Shaping a nanobody against a SnoaL-like protein

How does a binder cover an oily patch when its rim is lined with charges of both signs and exposed backbone? That was the problem posed by this site on a SnoaL-like domain-containing protein from Actinomycetota. The structures were computed rather than measured, as was every verdict on whether binding rose, fell or held steady.

The target sequence: MGSDDVETVRSIYEAFARGDVDAVFAAMVDDIEWDESPGMPYGGVYHGREEIVSKVFGPILTDVDGFTAEPDEILPLGEDRVFAQGRHGGRGARGPVDARFVHLWTVRDGKVTRYQQLADTQRFREAVGR

The starting nanobody: QVQLVESGGGLVQAGGSLRLSCAASGITVSKNNAGWYRQAPGKERELVAGIFGKAGSTYYADSVKGRFTISRDNAKNTVYLQMNSLKPEDTAVYYCAASRVGSFAFRYWGQGTQVTVSS

Predicted structure:
């Protein structure tokens, strides 16, 4: 359970790093709940692939050149969650992003059902200028 | 090697329409991420529309929602931007962009095509 769920989450980070949006969502349920920190430019709670692409991935590509989300640690957290902490990279209009993150993933039956980001929103907003 | 060649730009009156095309070689648009950026004089470039992965999920900037449509023709390996109800503020150089597996960021860029919308 713990190591399988950690591997599932690790595969999502690897898929995202290579731009494989299909593989990212293949690891998730169709009605995935995606909770972005309210302080981020993309703050809000979104459901499903179409909303996440429209409200999160697309805007990031507008704001940040070379955007990355690189985990430093991926650890099991209780029975059905995975904790990850790491760093966002890339360059916004006002400078490098270089913002720390925490992600909490809920994994059930081998698929992610919920994602929550807590991030250094001040660093992120300063880099993108909005 | 990857090449992206835009066409379809030009001068059009406000309220008019244009269809931009981006012919790709060396990269398969049906499996990868592609998009259209624009850059107006004195402004930073912005992603206007994107199409992501094999499933083809789309993104549109708020300023163009309901007016612009991104699509692709997999047989022709071509990405399109249909631009309707054009406004003078849509005047910009439009760039096709694409990514290959290995990076989330768009790595390949076309030369750009000028769109000028007159009042």
């Amino acid at each position: 359970m713990g190591s399988d769920d950690v591997e599932t989450v690790r595969s999502i980070y690897e898929a995202f790093a290579r731009g494989d949006v299909d593989a990212v969502f293949a690891a998730m349920v169709d009605d995935i709940e995606w909770d972005e920190s309210p302080g981020m430019p993309y703050g809000g709670v979104y459901h499903g692939r179409e909303e996440i692409v429209s409200k999160v991935f697309g805007p990031i590509l507008t704001d940040v050149d070379g955007f990355t989300a690189e985990p430093d640690e991926i650890l099991p957290l209780g029975e059905d969650r995975v904790f990850a902490q790491g760093r966002h990279g890339g360059r916004g209009a006002r400078g490098p992003v270089d913002a720390r993150f925490v992600h909490l993933w809920t994994v059930r039956d081998g698929k992610v059902t919920r994602y929550q980001q807590l991030a250094d929103t001040q660093r992120f907003r300063e880099a993108v200028g909005r | 090697q990857v090449q992206l060649v835009e066409s379809g730009g030009g001068l059009v009156q406000a309220g008019g329409s244009l269809r931009l095309s981006c012919a790709a070689s060396g990269i398969t648009v049906s499996k990868n991420n592609a998009g259209w950026y624009r850059q107006a004089p004195g402004k930073e470039r912005e992603l206007v529309a994107g199409i992501f992965g094999k499933a083809g999920s789309t993104y549109y900037a708020d300023s163009v929602k309901g007016r612009f449509t991104i699509s692709r023709d997999n047989a022709k390996n071509t990405v399109y931007l249909q631009m309707n109800s054009l406004k003078p503020e849509d005047t910009a150089v439009y760039y096709c962009a694409a990514s290959r597996v290995g990076s989330f960021a768009f790595r390949y860029w076309g030369q750009g095509t000028q769109v000028t919308v007159s009042s």

Residues are numbered sequentially along each chain, without an antibody numbering scheme. In the starting model, the binder's CDR2 lay beside target Asp22, Arg49 and Val53. Its CDR3 followed the target backbone around Arg18 and reached a hydrophobic patch that included Phe16, Phe57, Leu61 and Phe67.

1. The first variant, A55L in CDR2, was expected to be a weaker binder than the starting design. Leucine kept alanine's backbone hydrogen bond to target Asp22 and also leaned against Arg49. The added contact did not explain the decline.

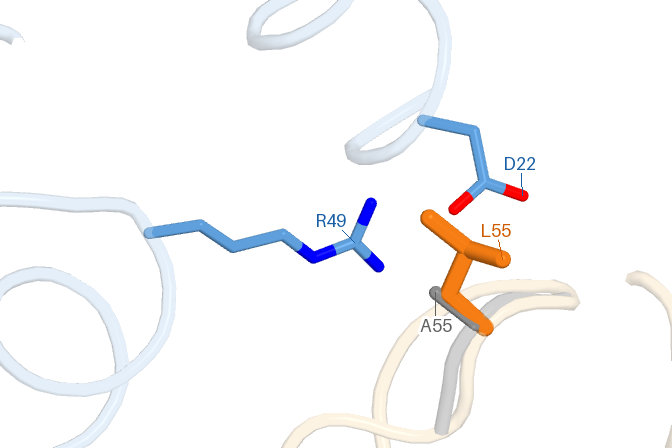
A55L beside target Asp22 and Arg49, with the old side chain gray, the new one orange and target residues blue, as in all close-ups. Dashes in these pictures mark polar contacts in a single prediction; the discussion ignores those that don't recur across predictions.

2. Combining G53L in CDR2 with F104L in CDR3 was predicted to be severely damaging. Gly53 had only grazed target Asp22 and Arg49, whereas Phe104 had nestled against Phe16, Gly19, Phe57, Leu61 and Phe67. The variant could not be placed reliably on the target, so its contacts were unknown. Crowding at 53 or a poorer fit at 104 could have been responsible.

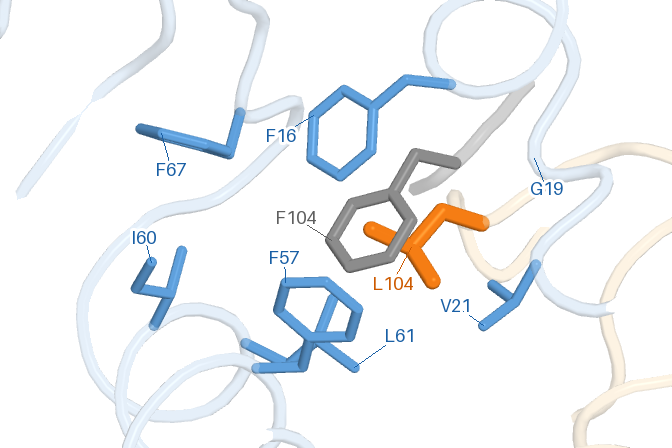
F104L among target residues including Phe16, Phe57, Leu61 and Phe67.

3. T58D, in CDR2, gave a poorer predicted binder. Threonine had skirted target Glu50, Val53 and Ser54, and aspartate stayed just as peripheral. Binder Ser57 lost its contact with Val53, although Phe104 gained one with Val21. A new negative charge near Glu50 may have been unwelcome.

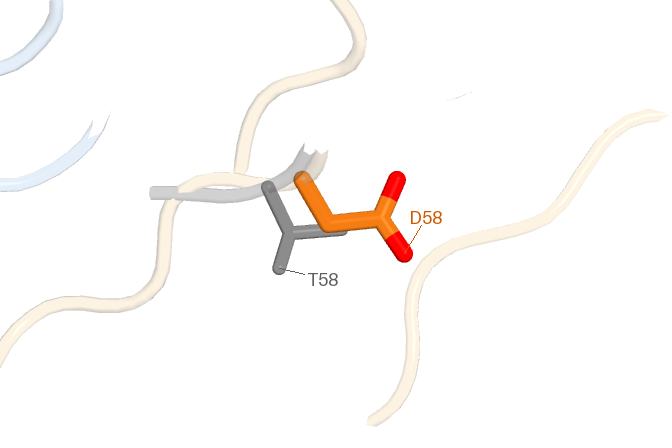
T58D, with no target residue close enough to be drawn.

4. A55L together with S57T was predicted to be advantageous, and this variant became the running best. Leu55 rested against target Asp22 and Arg49. Thr57 kept serine's hydrogen bond to Arg49 and its contact with Val53, but traded a hydrogen bond to Glu50 for packing. Binder Phe52 lost its backbone bond to Arg49. Since A55L alone had fared worse, threonine probably made the difference, perhaps through its extra methyl group, though it was never tried without Leu55.

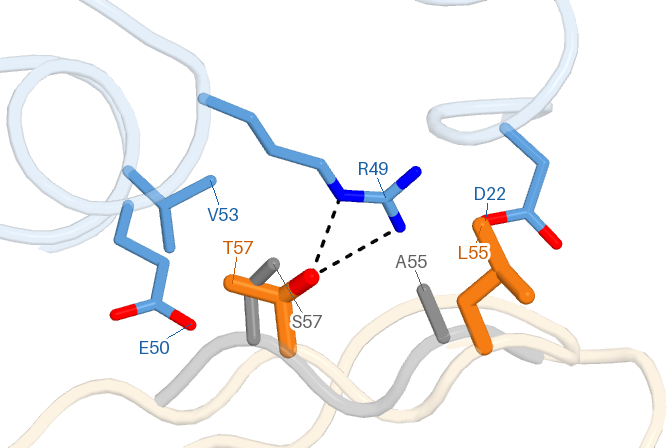
S57T and A55L with target Asp22, Arg49, Glu50 and Val53.

5. With T57V, the nanobody was expected to be a much weaker binder. Valine still touched target Arg49 and Val53, but the hydrogen bond to Arg49 disappeared, as did contact with Glu50, and binder Leu55 slipped off Arg49. Valine is nearly threonine's shape with a methyl in place of the hydroxyl, so that hydroxyl appeared to matter greatly.

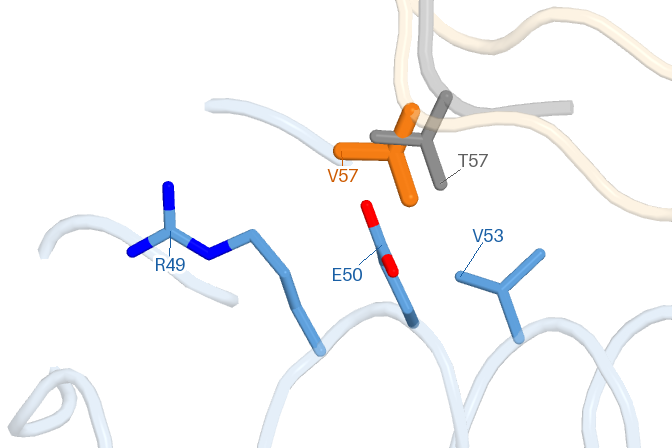
T57V beside target Arg49, Glu50 and Val53.

6. A105S in CDR3 produced a better predicted binder and was carried forward. Alanine had simply rested against target Gly66. Serine kept that contact and hydrogen-bonded to the backbone of Gly66 and Phe67, suggesting that a small hydroxyl suited the exposed polar groups of this loop. In the framework, binder Lys65 gained a hydrogen bond to target Ser54, while also approaching the like-charged Lys55.

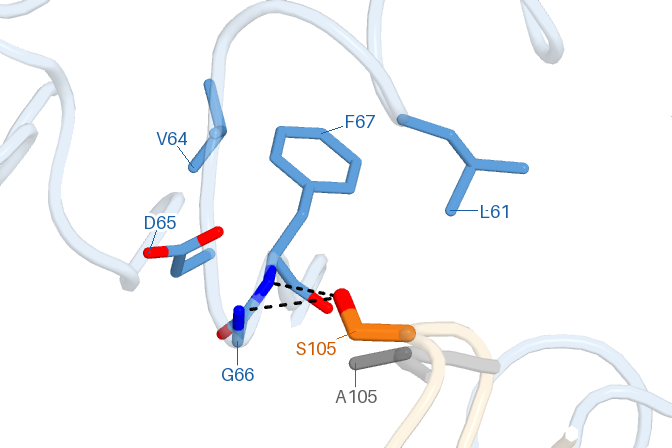
A105S beside the target stretch that includes Asp65, Gly66 and Phe67.

7. The triple substitution K54R, L55E and F104L was predicted to be strongly damaging. Arg54 preserved the backbone bond to target Asp22. Glu55 formed a salt bridge with Arg49, but brought its negative charge close to Asp22. Leu104 still reached Phe16 and Leu61 but lost Phe57 and Phe67, and binder Ser105 lost its bond to Phe67. An underfilled hydrophobic patch and charge repulsion were both plausible causes.

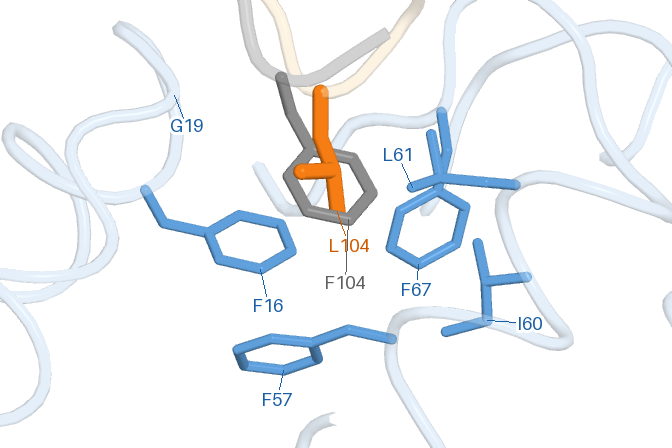
F104L with target residues including Phe16, Phe57, Leu61 and Phe67.

8. R100F, S103T and S105Y, all in CDR3, made a far poorer predicted binder. Phe100 lost arginine's glancing contact with target Arg18, while Thr103 retained the backbone bond to that residue. Tyr105 lay against Gly66 without serine's hydrogen bonds, and the salt bridge from binder Arg45 to target Asp65 vanished. Tyrosine was probably too long to place its hydroxyl where serine had, though its share of the damage was not isolated.

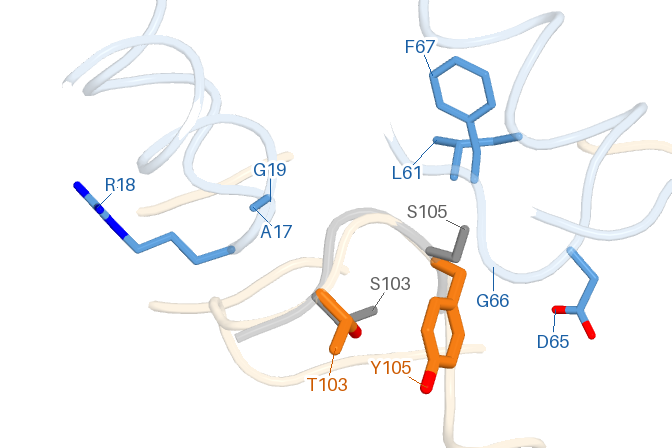
S105Y and S103T with target residues including Arg18, Gly66 and Phe67.

9. S99N with R107S, both in CDR3, was predicted to be tolerated, leaving the running best unchanged. Neither original side chain had held the target consistently. Asn99 now brushed target Arg18 and Gly19, while Ser107 stayed clear. Binder Ser103 lost its backbone bond to Arg18 at no evident net cost.

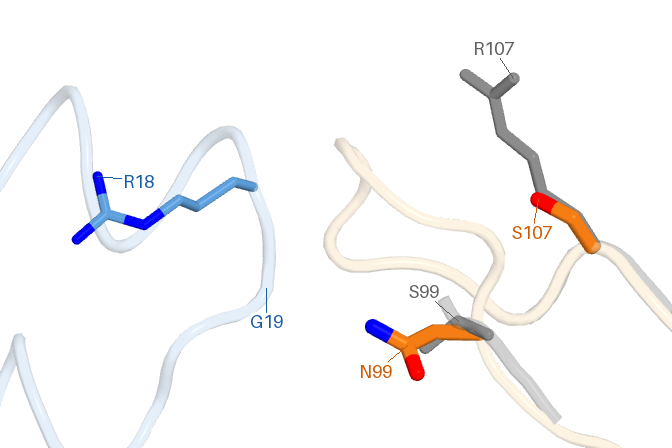
S99N and R107S, with target Arg18 and Gly19.

10. The variant carrying K54R, V101R and R107S was expected to bind about as well as the running best, and was not kept. Position 101 in CDR3 exchanged valine's contact with target Arg18 for a salt bridge to Asp20, while the contacts at 54 and 107 did not change. An exposed salt bridge may barely repay the cost of displacing water from its charges.

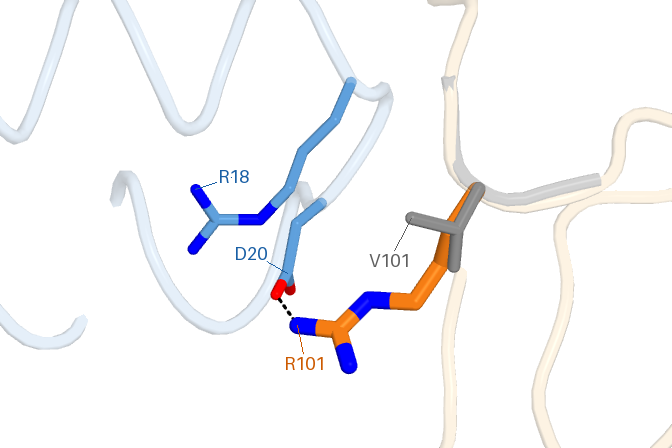
V101R near target Arg18 and Asp20.

11. Pairing A34M in CDR1 with R107S was likewise predicted to be neutral, and the running best stood. Neither position engaged the target consistently, before or after. Elsewhere, binder Leu47 gained contact with target Thr62, and binder Lys65 moved away from target Lys55, without apparent benefit.

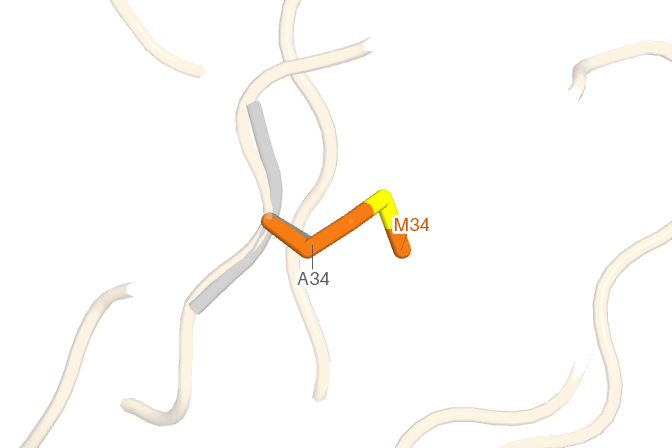
A34M, with no target residue near enough to be drawn.

12. K54R on its own was predicted to be tolerated, but did not displace the running best. Both residues bonded to target Asp22 through the backbone, and both were long and positive. This suggested that K54R had contributed little to the damage in variant 7.

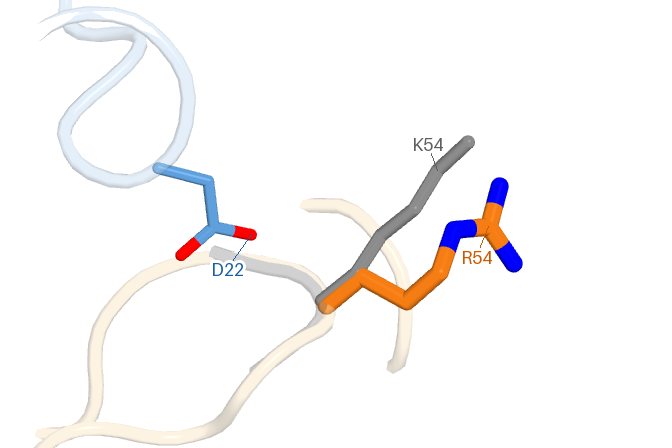
K54R beside target Asp22.

13. K54G was expected to be a weaker binder. The backbone bond to target Asp22 survived, but binder Tyr59 lost contact with Val53 and binder Lys65 lost its bond to Ser54, while Leu47 and Thr57 gained some packing. Glycine may have loosened CDR2, or removed a helpful positive charge near Asp22. Either reading fitted the equivalence of lysine and arginine.

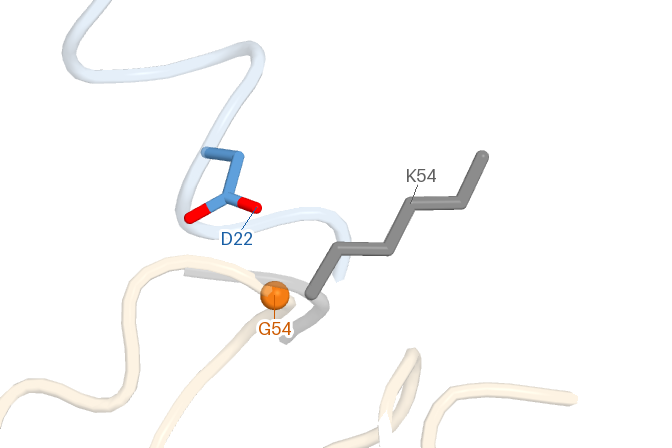
K54G beside target Asp22.

14. A34M, S99N and R100S together were expected to give a stronger binder, and became the running best. Met34 stayed off the target, Asn99 brushed target Arg18 and Gly19, and Ser100 grazed Arg18 as arginine had. Binder Ser103 shifted its backbone bond from Arg18 to Ala17. Removing a positive charge near Arg18 may have helped, since the other substitutions had appeared in neutral variants, but none was tested alone.

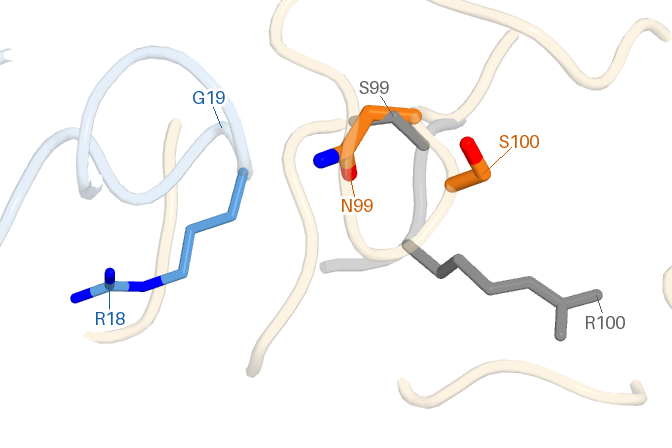
S99N and R100S near target Arg18 and Gly19.

15. S100D was predicted to make little difference, so serine stayed. Aspartate, like serine, only skimmed target Arg18 and formed no salt bridge. If losing the positive charge here had helped, adding a negative one offered nothing further.

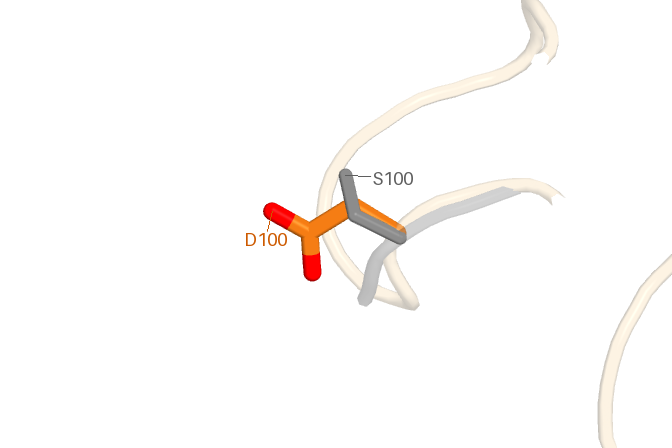
S100D, with no target residue within drawing range.

16. K54R, made on the updated running best, gave an equivalent predicted binder, and lysine was retained. The backbone bond to target Asp22 persisted, and arginine's side chain again found no partner of its own.

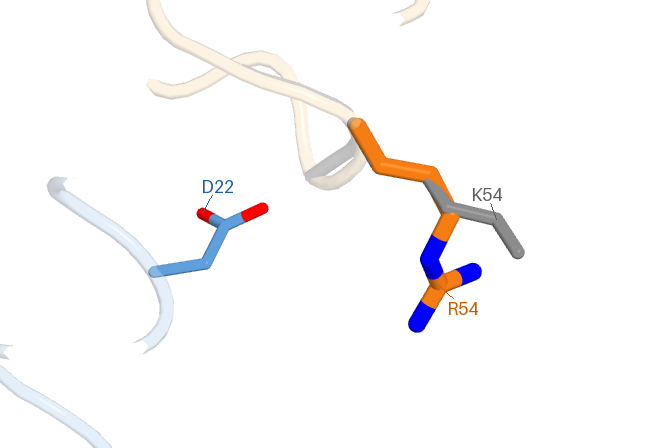
K54R with target Asp22.

17. F52Y and L55K in CDR2 were predicted to be highly damaging. Tyr52 kept phenylalanine's contacts with target Val21, Val53 and Leu61, but brought a hydroxyl into those oily surroundings. Lys55 lost leucine's backbone bond and packing with Asp22, and settled against the like-charged Arg49. Either an unsatisfied hydroxyl or charge repulsion could have explained the result.

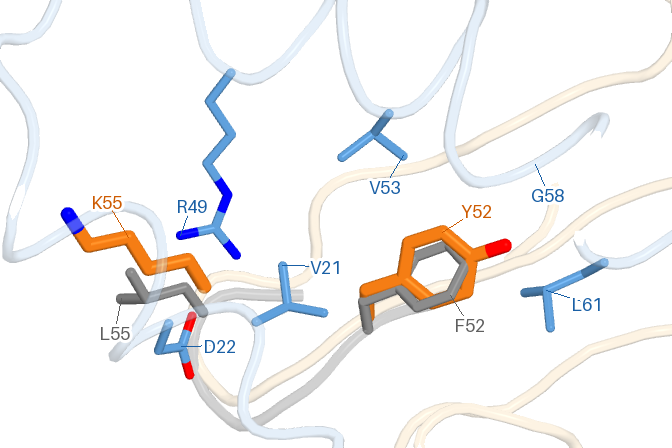
F52Y and L55K with target residues including Val21, Asp22, Arg49, Val53 and Leu61.

18. The variant with L55F and F104L was expected to be a far weaker binder. Phe55 lay against target Asp22 and Arg49 but lost the backbone bond to Asp22. Leu104 again failed to reach Phe57 and Phe67. Every variant containing F104L had suffered badly, which implicated the missing aromatic ring, although that substitution always had company.

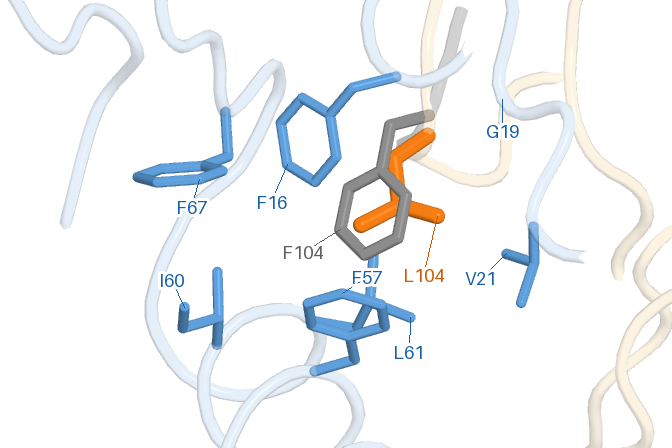
F104L amid target residues including Phe16, Phe57, Leu61 and Phe67.

The overall best was variant 14, carrying A34M, A55L, S57T, S99N, R100S and A105S. It was a far better predicted binder than the starting nanobody, with a confidently modelled interface.

Its sequence: QVQLVESGGGLVQAGGSLRLSCAASGITVSKNNMGWYRQAPGKERELVAGIFGKLGTTYYADSVKGRFTISRDNAKNTVYLQMNSLKPEDTAVYYCAANSVGSFSFRYWGQGTQVTVSS

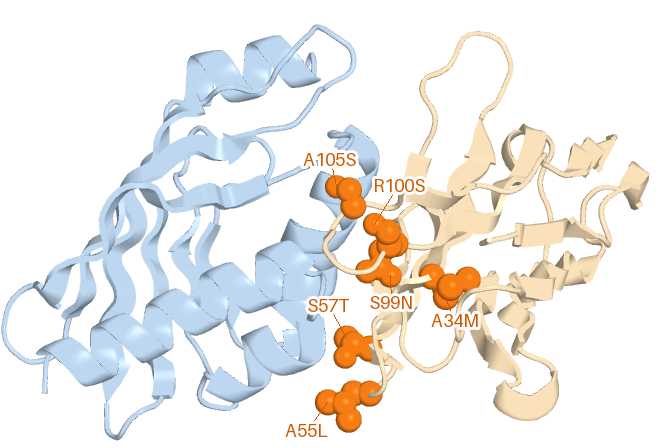
The final complex, with the target pale blue, the binder pale orange and side chains that differ from the start as orange spheres.

What, then, did this target want? The predictions favored an aromatic core: binder Phe104 against target Phe16, Phe57, Leu61 and Phe67, and binder Phe52 against Val21, Val53 and Leu61. Binder Tyr59 and Phe106, never varied, extended that cover. At the rim, the clearest preference was for small hydroxyl side chains, with Thr57 bonding to target Arg49 and Ser105 to the backbone of Gly66 and Phe67.

The predictions also favored lysine or arginine at binder position 54, a small serine or aspartate at 100, and preserved backbone bonds from CDR2 to target Asp22 and from CDR3 to Ala17 and Arg18. Leucine at 55 was favored only alongside Thr57. They argued against valine at 57, glycine at 54 and aspartate at 58. Less certainly, because the substitutions came in combination, they argued against leucine at 53 or 104, tyrosine at 52 or 105, and a ring or either charge at 55, between the target's oppositely charged Asp22 and Arg49.